A single glutamate stands out on the helical face of this target, the bromodomain of human BAZ1A (UniProt Q9NRL2): four heavy-chain side chains of the starting antibody Fv converge on it. Every structure here is predicted, and every binding outcome is inferred from those models rather than measured.

Target sequence: GGVHELSAFEQLVVELVRHDDSWPFLKLVSKIQVPDYYDIIKKPIALNIIREKVNKCEYKLASEFIDDIELMFSNCFEYNPRNTSEAKAGTRLQAFFHIQAQKL

Starting Fv: VH: QVQLQESGPGLVKPSQTLSLTCTVSGGSIDAGYYWHWIRQHPGKGLEWIGSIYYSGRTDYNPSLKSLVTISADTSKNQFSLKLSSVTAADTAVYYCARGPYTSDHYYMDVWGQGTTVTVSS VL: DIQMTQSPSSVSASVGDRVTITCKASQSISSYVAWYQQKPGKAPEPLIYAASYLYSGVPSRFSGSGSGTDFTLTISSLQPEDFATYYCQQANSFPLTFGQGTKLEIK

Folding the sequences together gives this model.
């Protein structure tokens, strides 16, 4: 049921947060530090927000949860050039996520 | 689960513009995916036509030159293909598909059912 | 453009057989290969991404291997539902390209 799915979503988010490459994704990008970010990225999202949505039972389907995590990665790849530390971290974390998401 | 469904006319006359729409249900087009059009010619393999990210970024097969336009309508949860100046060689089954948006590699993890388009007088 | 060459073009096999299909890229594509299964009258279905990772729900009798230019798809013990056409796809660079397909038929 829904309770078991929410526990699985929480477990996956914890695994993502614990991963060494999570550092670009933990919190929303600072507008002060990166002033143009929100001109380019129209649907910002980060792991802390996704975890909050899990805690508030805002995901009704596994696909909604997966879509938010994929959006988090696609924002990274849209904003950051491919050779940046952020894009490289995103590539590795996304690969890890794709393996872990098979359990859902 | 996410589902993709192609729609459009099954018969198109030579020199006209082929116009197809892919409707996404059970998921959102403005999620973090790359959205693809692929076609399969009769008795032949698969040919990638092009792709769109919901923000408007596109990549097209250079073999189709300037004949292809792919667009997205987030309000309708749809993306579309236009192929101009069609000939009999454009007769194929047309599929829409998606895969995770990445920095450097693209797989198709969900496919539509396909729609047959015949180009004939 | 990166060309993907599959072999064989067709294979005739019996239920229970081990079947291996190969795909060769015209230049190195690291491990960026996907495999798809297509049954008559239906859309392709994803089997494998990144050369060796099975999508959820794909039977464990399917496996993939390879890197660089040479890739394989193996079915360890063929089942009746596995008779289909199989395509490899390079995912390394645009334009994305597919192998010509391998038709697996019942013997």
């Amino acid at each position: 049921g829904g309770v078991h799915e929410l526990s699985a979503f929480e477990q996956l988010v914890v695994e993502l947060v614990r991963h060494d490459d999570s550092w670009p994704f933990l919190k929303l990008v600072s507008k002060i530090q990166v002033p143009d970010y929100y001109d380019i990225i129209k649907k910002p999202i980060a792991l802390n927000i996704i975890r909050e949505k899990v805690n508030k039972c805002e995901y009704k389907l596994a696909s909604e949860f997966i879509d938010d995590i994929e959006l988090m990665f696609s924002n990274c790849f849209e904003y950051n050039p491919r050779n940046t530390s952020e894009a490289k971290a995103g590539t590795r974390l996304q690969a890890f996520f794709h393996i872990q998401a098979q359990k859902l | 689960q996410v589902q993709l469904q192609e729609s459009g006319p099954g018969l198109v006359k030579p020199s006209q513009t082929l116009s197809l729409t892919c409707t996404v249900s059970g998921g959102s087009i403005d999620a973090g995916y790359y959205w693809h059009w692929i076609r399969q010619h009769p008795g032949k393999g698969l040919e990638w036509i092009g792709s769109i990210y919901y923000s408007g970024r596109t990549d097209y097969n250079p073999s189709l030159k300037s004949l292809v336009t792919i667009s997205a309508d987030t309000s309708k949860n749809q993306f579309s293909l236009k192929l101009s100046s069609v000939t009999a060689a454009d007769t194929a089954v047309y599929y829409c598909a998606r895969g995770p948006y990445t920095s450097d590699h693209y797989y198709m993890d969900v496919w539509g059912q396909g729609t047959t388009v015949t180009v004939s007088s | 453009d990166i060309q993907m060459t599959q072999s064989p073009s067709s294979v005739s096999a019996s239920v229970g057989d081990r079947v291996t299909i190969t795909c060769k890229a015209s230049q190195s594509i690291s491990s960026y290969v996907a495999w798809y299964q297509q049954k008559p009258g239906k859309a392709p279905e994803p089997l494998i991404y990144a050369a060796s990772y099975l999508y959820s729900g794909v039977p464990s009798r399917f496996s993939g291997s390879g890197s660089g230019t040479d890739f394989t798809l193996t079915i360890s013990s063929l089942q009746p539902e596995d008779f289909a056409t199989y395509y490899c796809q390079q995912a390394n660079s645009f334009p994305l390209t597919f192998g010509q397909g391998t038709k697996l038929e019942i013997k």

Numbering runs sequentially along each chain, not by an antibody scheme. Binder residues are marked heavy or light, and unmarked residues belong to the target. The glutamate is E78, met by heavy CDR-H2 and CDR-H3. CDR-H1 lies near K43 and D67, while the light chain reaches I99 and Q102. Each mutant is built on and compared with the reference, the best design so far.

## Mutant 1

With heavy S51H + Y53H, interaction with the target is predicted to be disfavoured. Heavy Y53 hydrogen-bonds to S74 and rests against S74 and E78, whereas the smaller histidine only grazes them. Heavy position 51 makes no lasting contact either way. Lost reach is a plausible cause, though the two replacements cannot be separated.

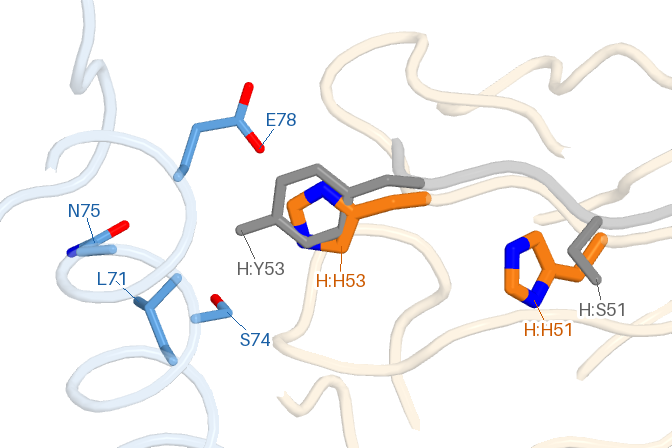
Heavy S51H + Y53H near L71, S74, N75 and E78, with old side chains gray, new ones orange and target residues blue. In every panel, a dashed line is a polar contact in that particular model; the description keeps to bonds found in a majority of the models.

## Mutant 2

Heavy G27H weakens predicted binding. The glycine hardly reaches D67, while the histidine lies against it and forms a hydrogen bond. Elsewhere, however, heavy Y101 loses its packing with F77, which may outweigh the local gain.

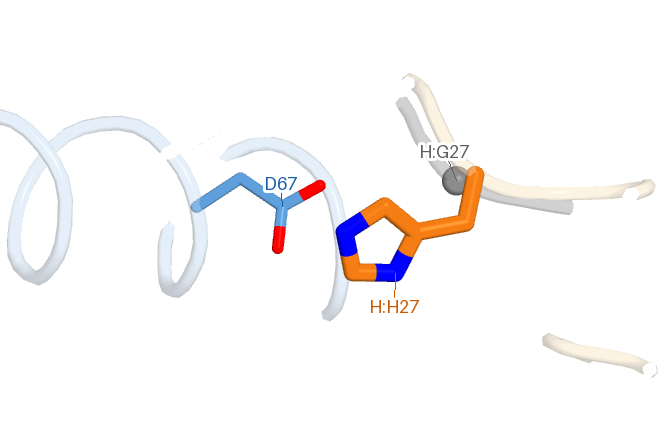
Heavy G27H beside target D67.

## Mutant 3

For heavy G27H + S103T, predicted affinity probably falls. The histidine again bonds to D67. The threonine keeps the serine's contacts with F77 and T91, but trades a backbone hydrogen bond to R82 for packing. Heavy T102 gains bonds to R82 and Q94, yet heavy D30 and A31 lose packing, and heavy R57 approaches R82, where like charges may repel. The starting design remains the reference.

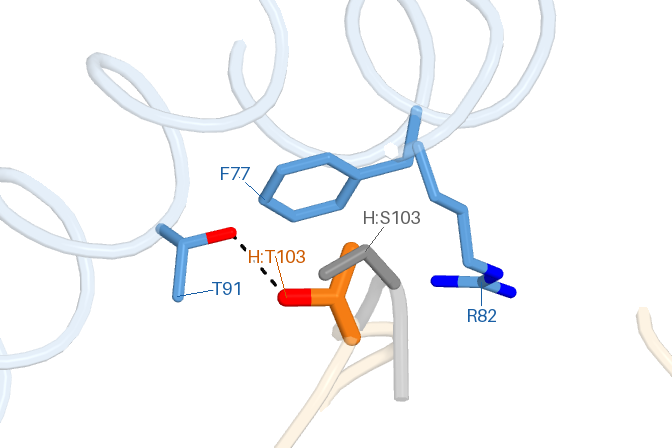
Heavy S103T with target F77, R82 and T91.

## Mutant 4

Modelling places heavy A31Y + Y34T + H105N above the reference, so all three are carried forward. Heavy A31 touches only D67; the tyrosine spans D67, D68 and L71 and hydrogen-bonds to D68. A ring tipped with a hydroxyl suits this mix of leucine and acids. Heavy position 34 stays off the target, and heavy 105 gives up a faint touch on T91.

Nearby, heavy G32 and Y54 take over hydrogen bonding to S74 from heavy Y53, and heavy D30 loses some contact with K43. The new tyrosine is a tempting explanation, but it is never tested alone.

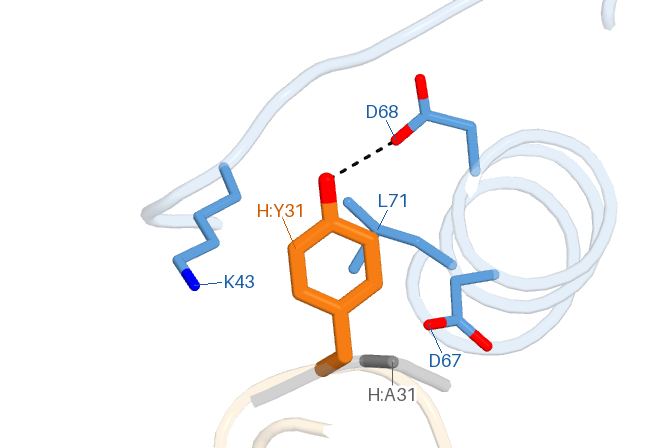
Heavy A31Y with target K43, D67, D68 and L71.

## Mutant 5

Heavy D59S + heavy N105H + light A50S: a worse binder in the prediction, and so discarded. None of these positions holds a steady contact before or after. Heavy R57 stops packing against E78, but the contacts do not reveal which replacement is responsible.

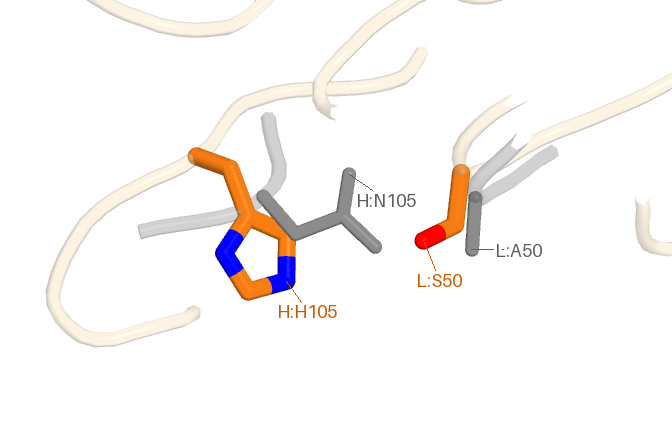
Heavy N105H and light A50S, with no target residue close enough to draw.

## Mutant 6

With heavy G27H on the current reference, interaction is predicted to be favoured, and the replacement is kept. Where glycine makes no steady contact, histidine packs against D67 and hydrogen-bonds to it. Heavy Y33 gains a backbone bond to S74 and light Y49 meets H98, while heavy Y31 leaves D67 and heavy G32 and Y54 lose their bonds to S74.

Compare mutant 2: the same replacement makes the same local bond with the opposite result. This time no loss of F77 packing accompanies it, which suggests that the surrounding loops decide its worth.

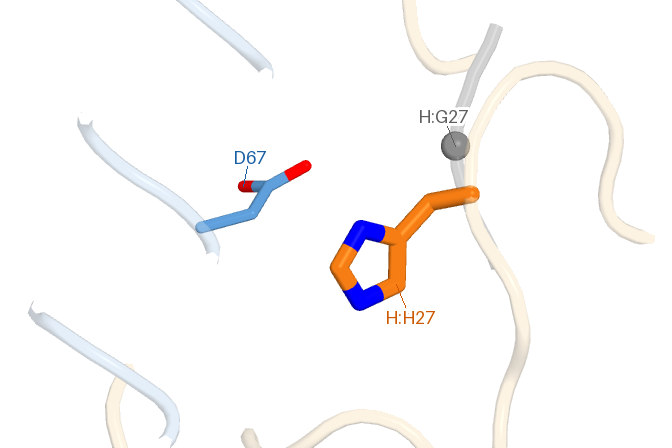
Heavy G27H and target D67.

## Mutant 7

Heavy S103T + light Y32H weakens modelled binding, leaving the reference in place. Threonine reproduces the serine's contacts with F77, R82 and T91, and light position 32 stays clear of the target. The cost may lie further away: heavy Y31 loses K43 and D68 and returns to D67, although two bonds to S74 reappear.

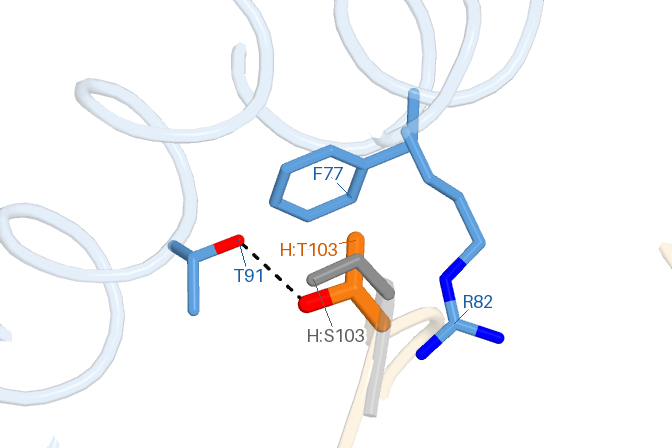
Heavy S103T among target F77, R82 and T91.

## Mutant 8

For heavy D59E, predicted affinity stays about level, so the reference stands. The longer side chain keeps its charge, and neither acid engages the target. Heavy Y54 regains its bond to the S74 backbone without evident benefit.

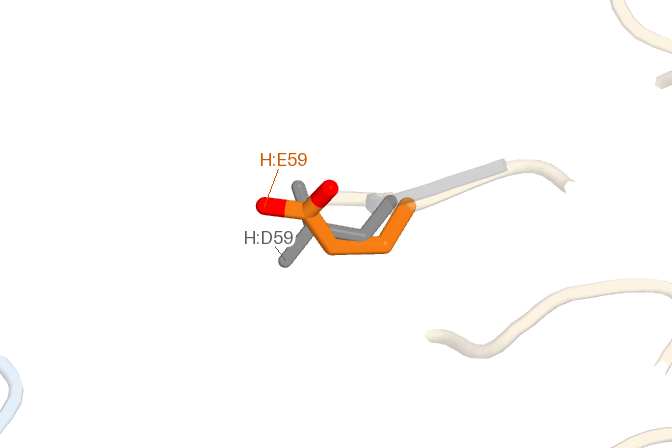
Heavy D59E, with no target residue within drawing range.

## Mutant 9

The prediction puts heavy H27G + light A50S below the reference. Removing the histidine removes its packing and hydrogen bond with D67, and heavy Y33 loses its bond to S74. Heavy Y31 and Y54 each recover a contact, while light position 50 makes none. This fits mutant 6 in reverse, although the light replacement could contribute.

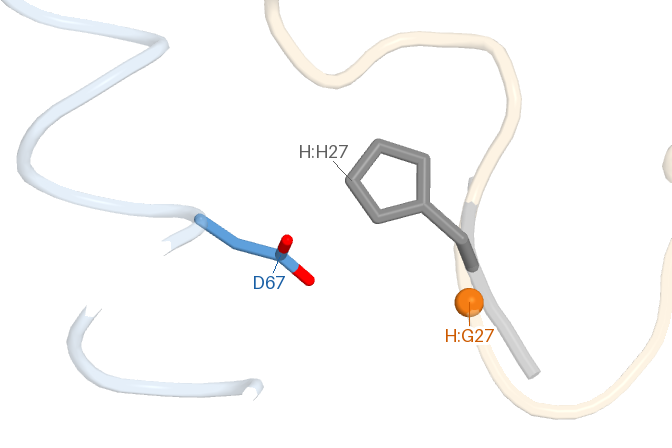
Heavy H27G next to target D67.

## Mutant 10

Heavy Y33H + S55H + Y101K: a far worse binder by prediction. In the reference, heavy Y33 engages D67, E70 and S74, heavy S55 bonds to E78, and heavy Y101 covers S74, F77 and E78 while bonding to E78 and Q94. The mutant cannot be placed reliably on the target, so its contacts are unknown. Losing two well-connected tyrosines may be too much, even with a lysine that could in principle pair with E78, but no single replacement can be blamed.

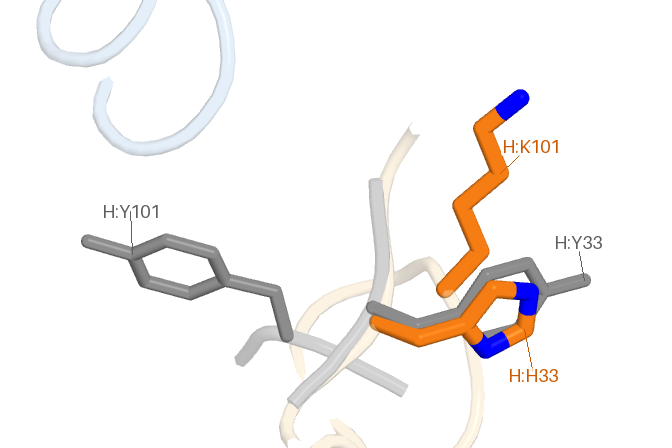
Heavy Y101K and Y33H, with the old binder laid onto the new pose and no target residue close enough to draw.

## Mutant 11

With heavy D59E + heavy S103T + light Y32H, interaction is expected to be favoured, and this becomes the reference. The threonine retains the contacts with F77, R82 and T91, and the other two positions remain off the target. Heavy Y54 and Y101 gain hydrogen bonds to the backbones of S74 and E78, respectively.

Notice that this joins mutant 7, which loses ground, to mutant 8, which is neutral. The effects do not simply add. A subtle shift of the loops is possible, but direct contacts do not explain it.

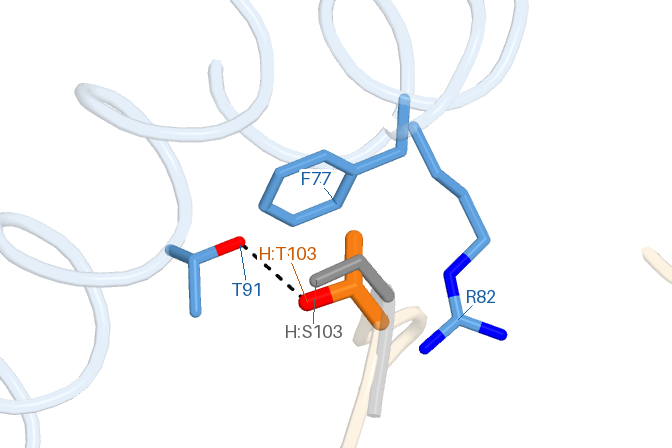
Heavy S103T facing target F77, R82 and T91.

## Mutant 12

Light A50S leaves predicted binding essentially unchanged and is not kept. Neither side chain holds the target, and heavy Y54 loses its bond to the S74 backbone at little apparent cost. This hints that the heavy replacements drive the losses in mutants 5 and 9, though the backgrounds differ.

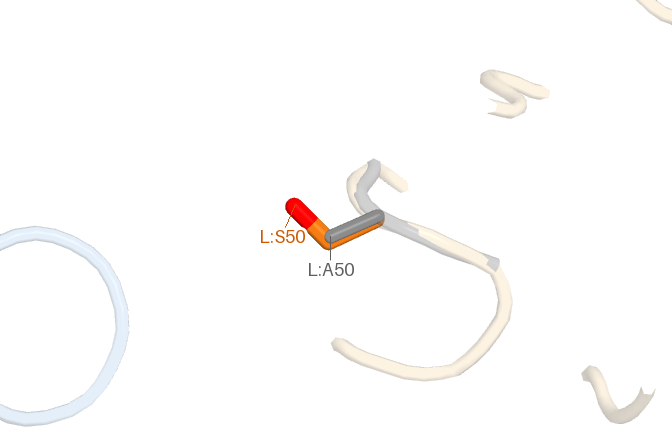
Light A50S, with no target residue near enough to show.

## Mutant 13

For heavy Y107R, computed affinity falls. The tyrosine both hydrogen-bonds to H98 and packs against it; arginine keeps only the bond, suggesting that the ring's surface matters. Heavy Y31 also loses K43, and a backbone bond to S74 passes from heavy Y33 to heavy G32.

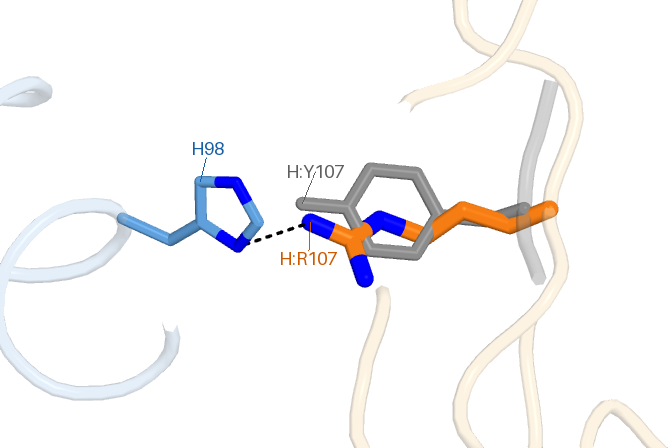
Heavy Y107R beside target H98.

## Mutant 14

Modelling places heavy D30E + P100N far below the reference. The glutamate keeps the salt bridge to K43 and adds packing, but the asparagine only brushes E70 and H98, where proline sits against H98. Despite some new contacts, including a salt bridge from heavy R98 to D67, heavy Y31 loses its D68 bond and its packing with K43 and L71. Either a disturbed CDR-H1 or a CDR-H3 deprived of proline's rigidity could be responsible.

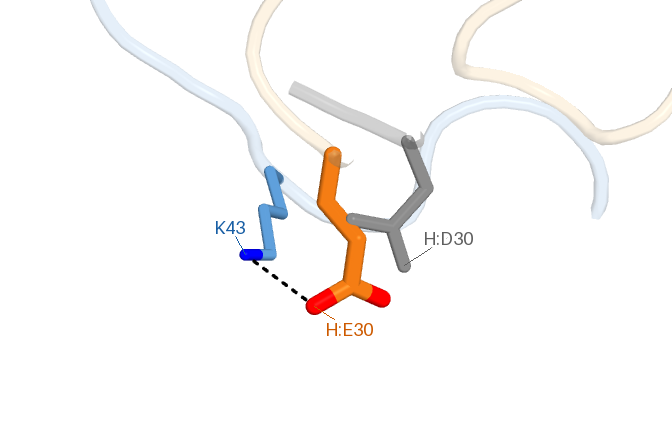
Heavy D30E beside target K43.

## The resulting design

Mutant 11 is the best overall, predicted to bind far better than the start. It carries heavy G27H + A31Y + Y34T + D59E + S103T + H105N and light Y32H.

Final Fv: VH: QVQLQESGPGLVKPSQTLSLTCTVSGHSIDYGYTWHWIRQHPGKGLEWIGSIYYSGRTEYNPSLKSLVTISADTSKNQFSLKLSSVTAADTAVYYCARGPYTTDNYYMDVWGQGTTVTVSS VL: DIQMTQSPSSVSASVGDRVTITCKASQSISSHVAWYQQKPGKAPEPLIYAASYLYSGVPSRFSGSGSGTDFTLTISSLQPEDFATYYCQQANSFPLTFGQGTKLEIK

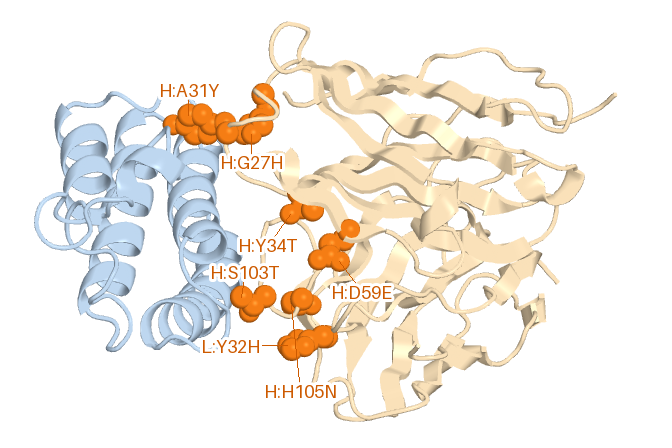
The final complex, with the target pale blue, the binder pale orange and side chains that differ from the start as orange spheres.

## What this target wants

The predictions favour rings that both pack and hydrogen-bond along the acidic helix from D67 to E78: tyrosines at heavy 31, 33, 54 and 101, and histidine at heavy 27 once mutant 4's replacements are present. Heavy S55 and R57 supply a hydroxyl and a positive charge to E78, and acidic heavy D30 pairs with K43. A small hydroxyl side chain fits at heavy 103, with threonine favoured only alongside heavy E59 and light H32. Heavy P100 and Y107 cover H98, while light Y49, Y53 and L54 extend the interface to I99 and Q102.

The models disfavour arginine at heavy 107, and combinations that replace heavy Y33, Y53, P100 or Y101. They also argue against trusting a new hydrogen bond alone, or dismissing a position because it does not touch the target: both need judging in the context of the whole interface.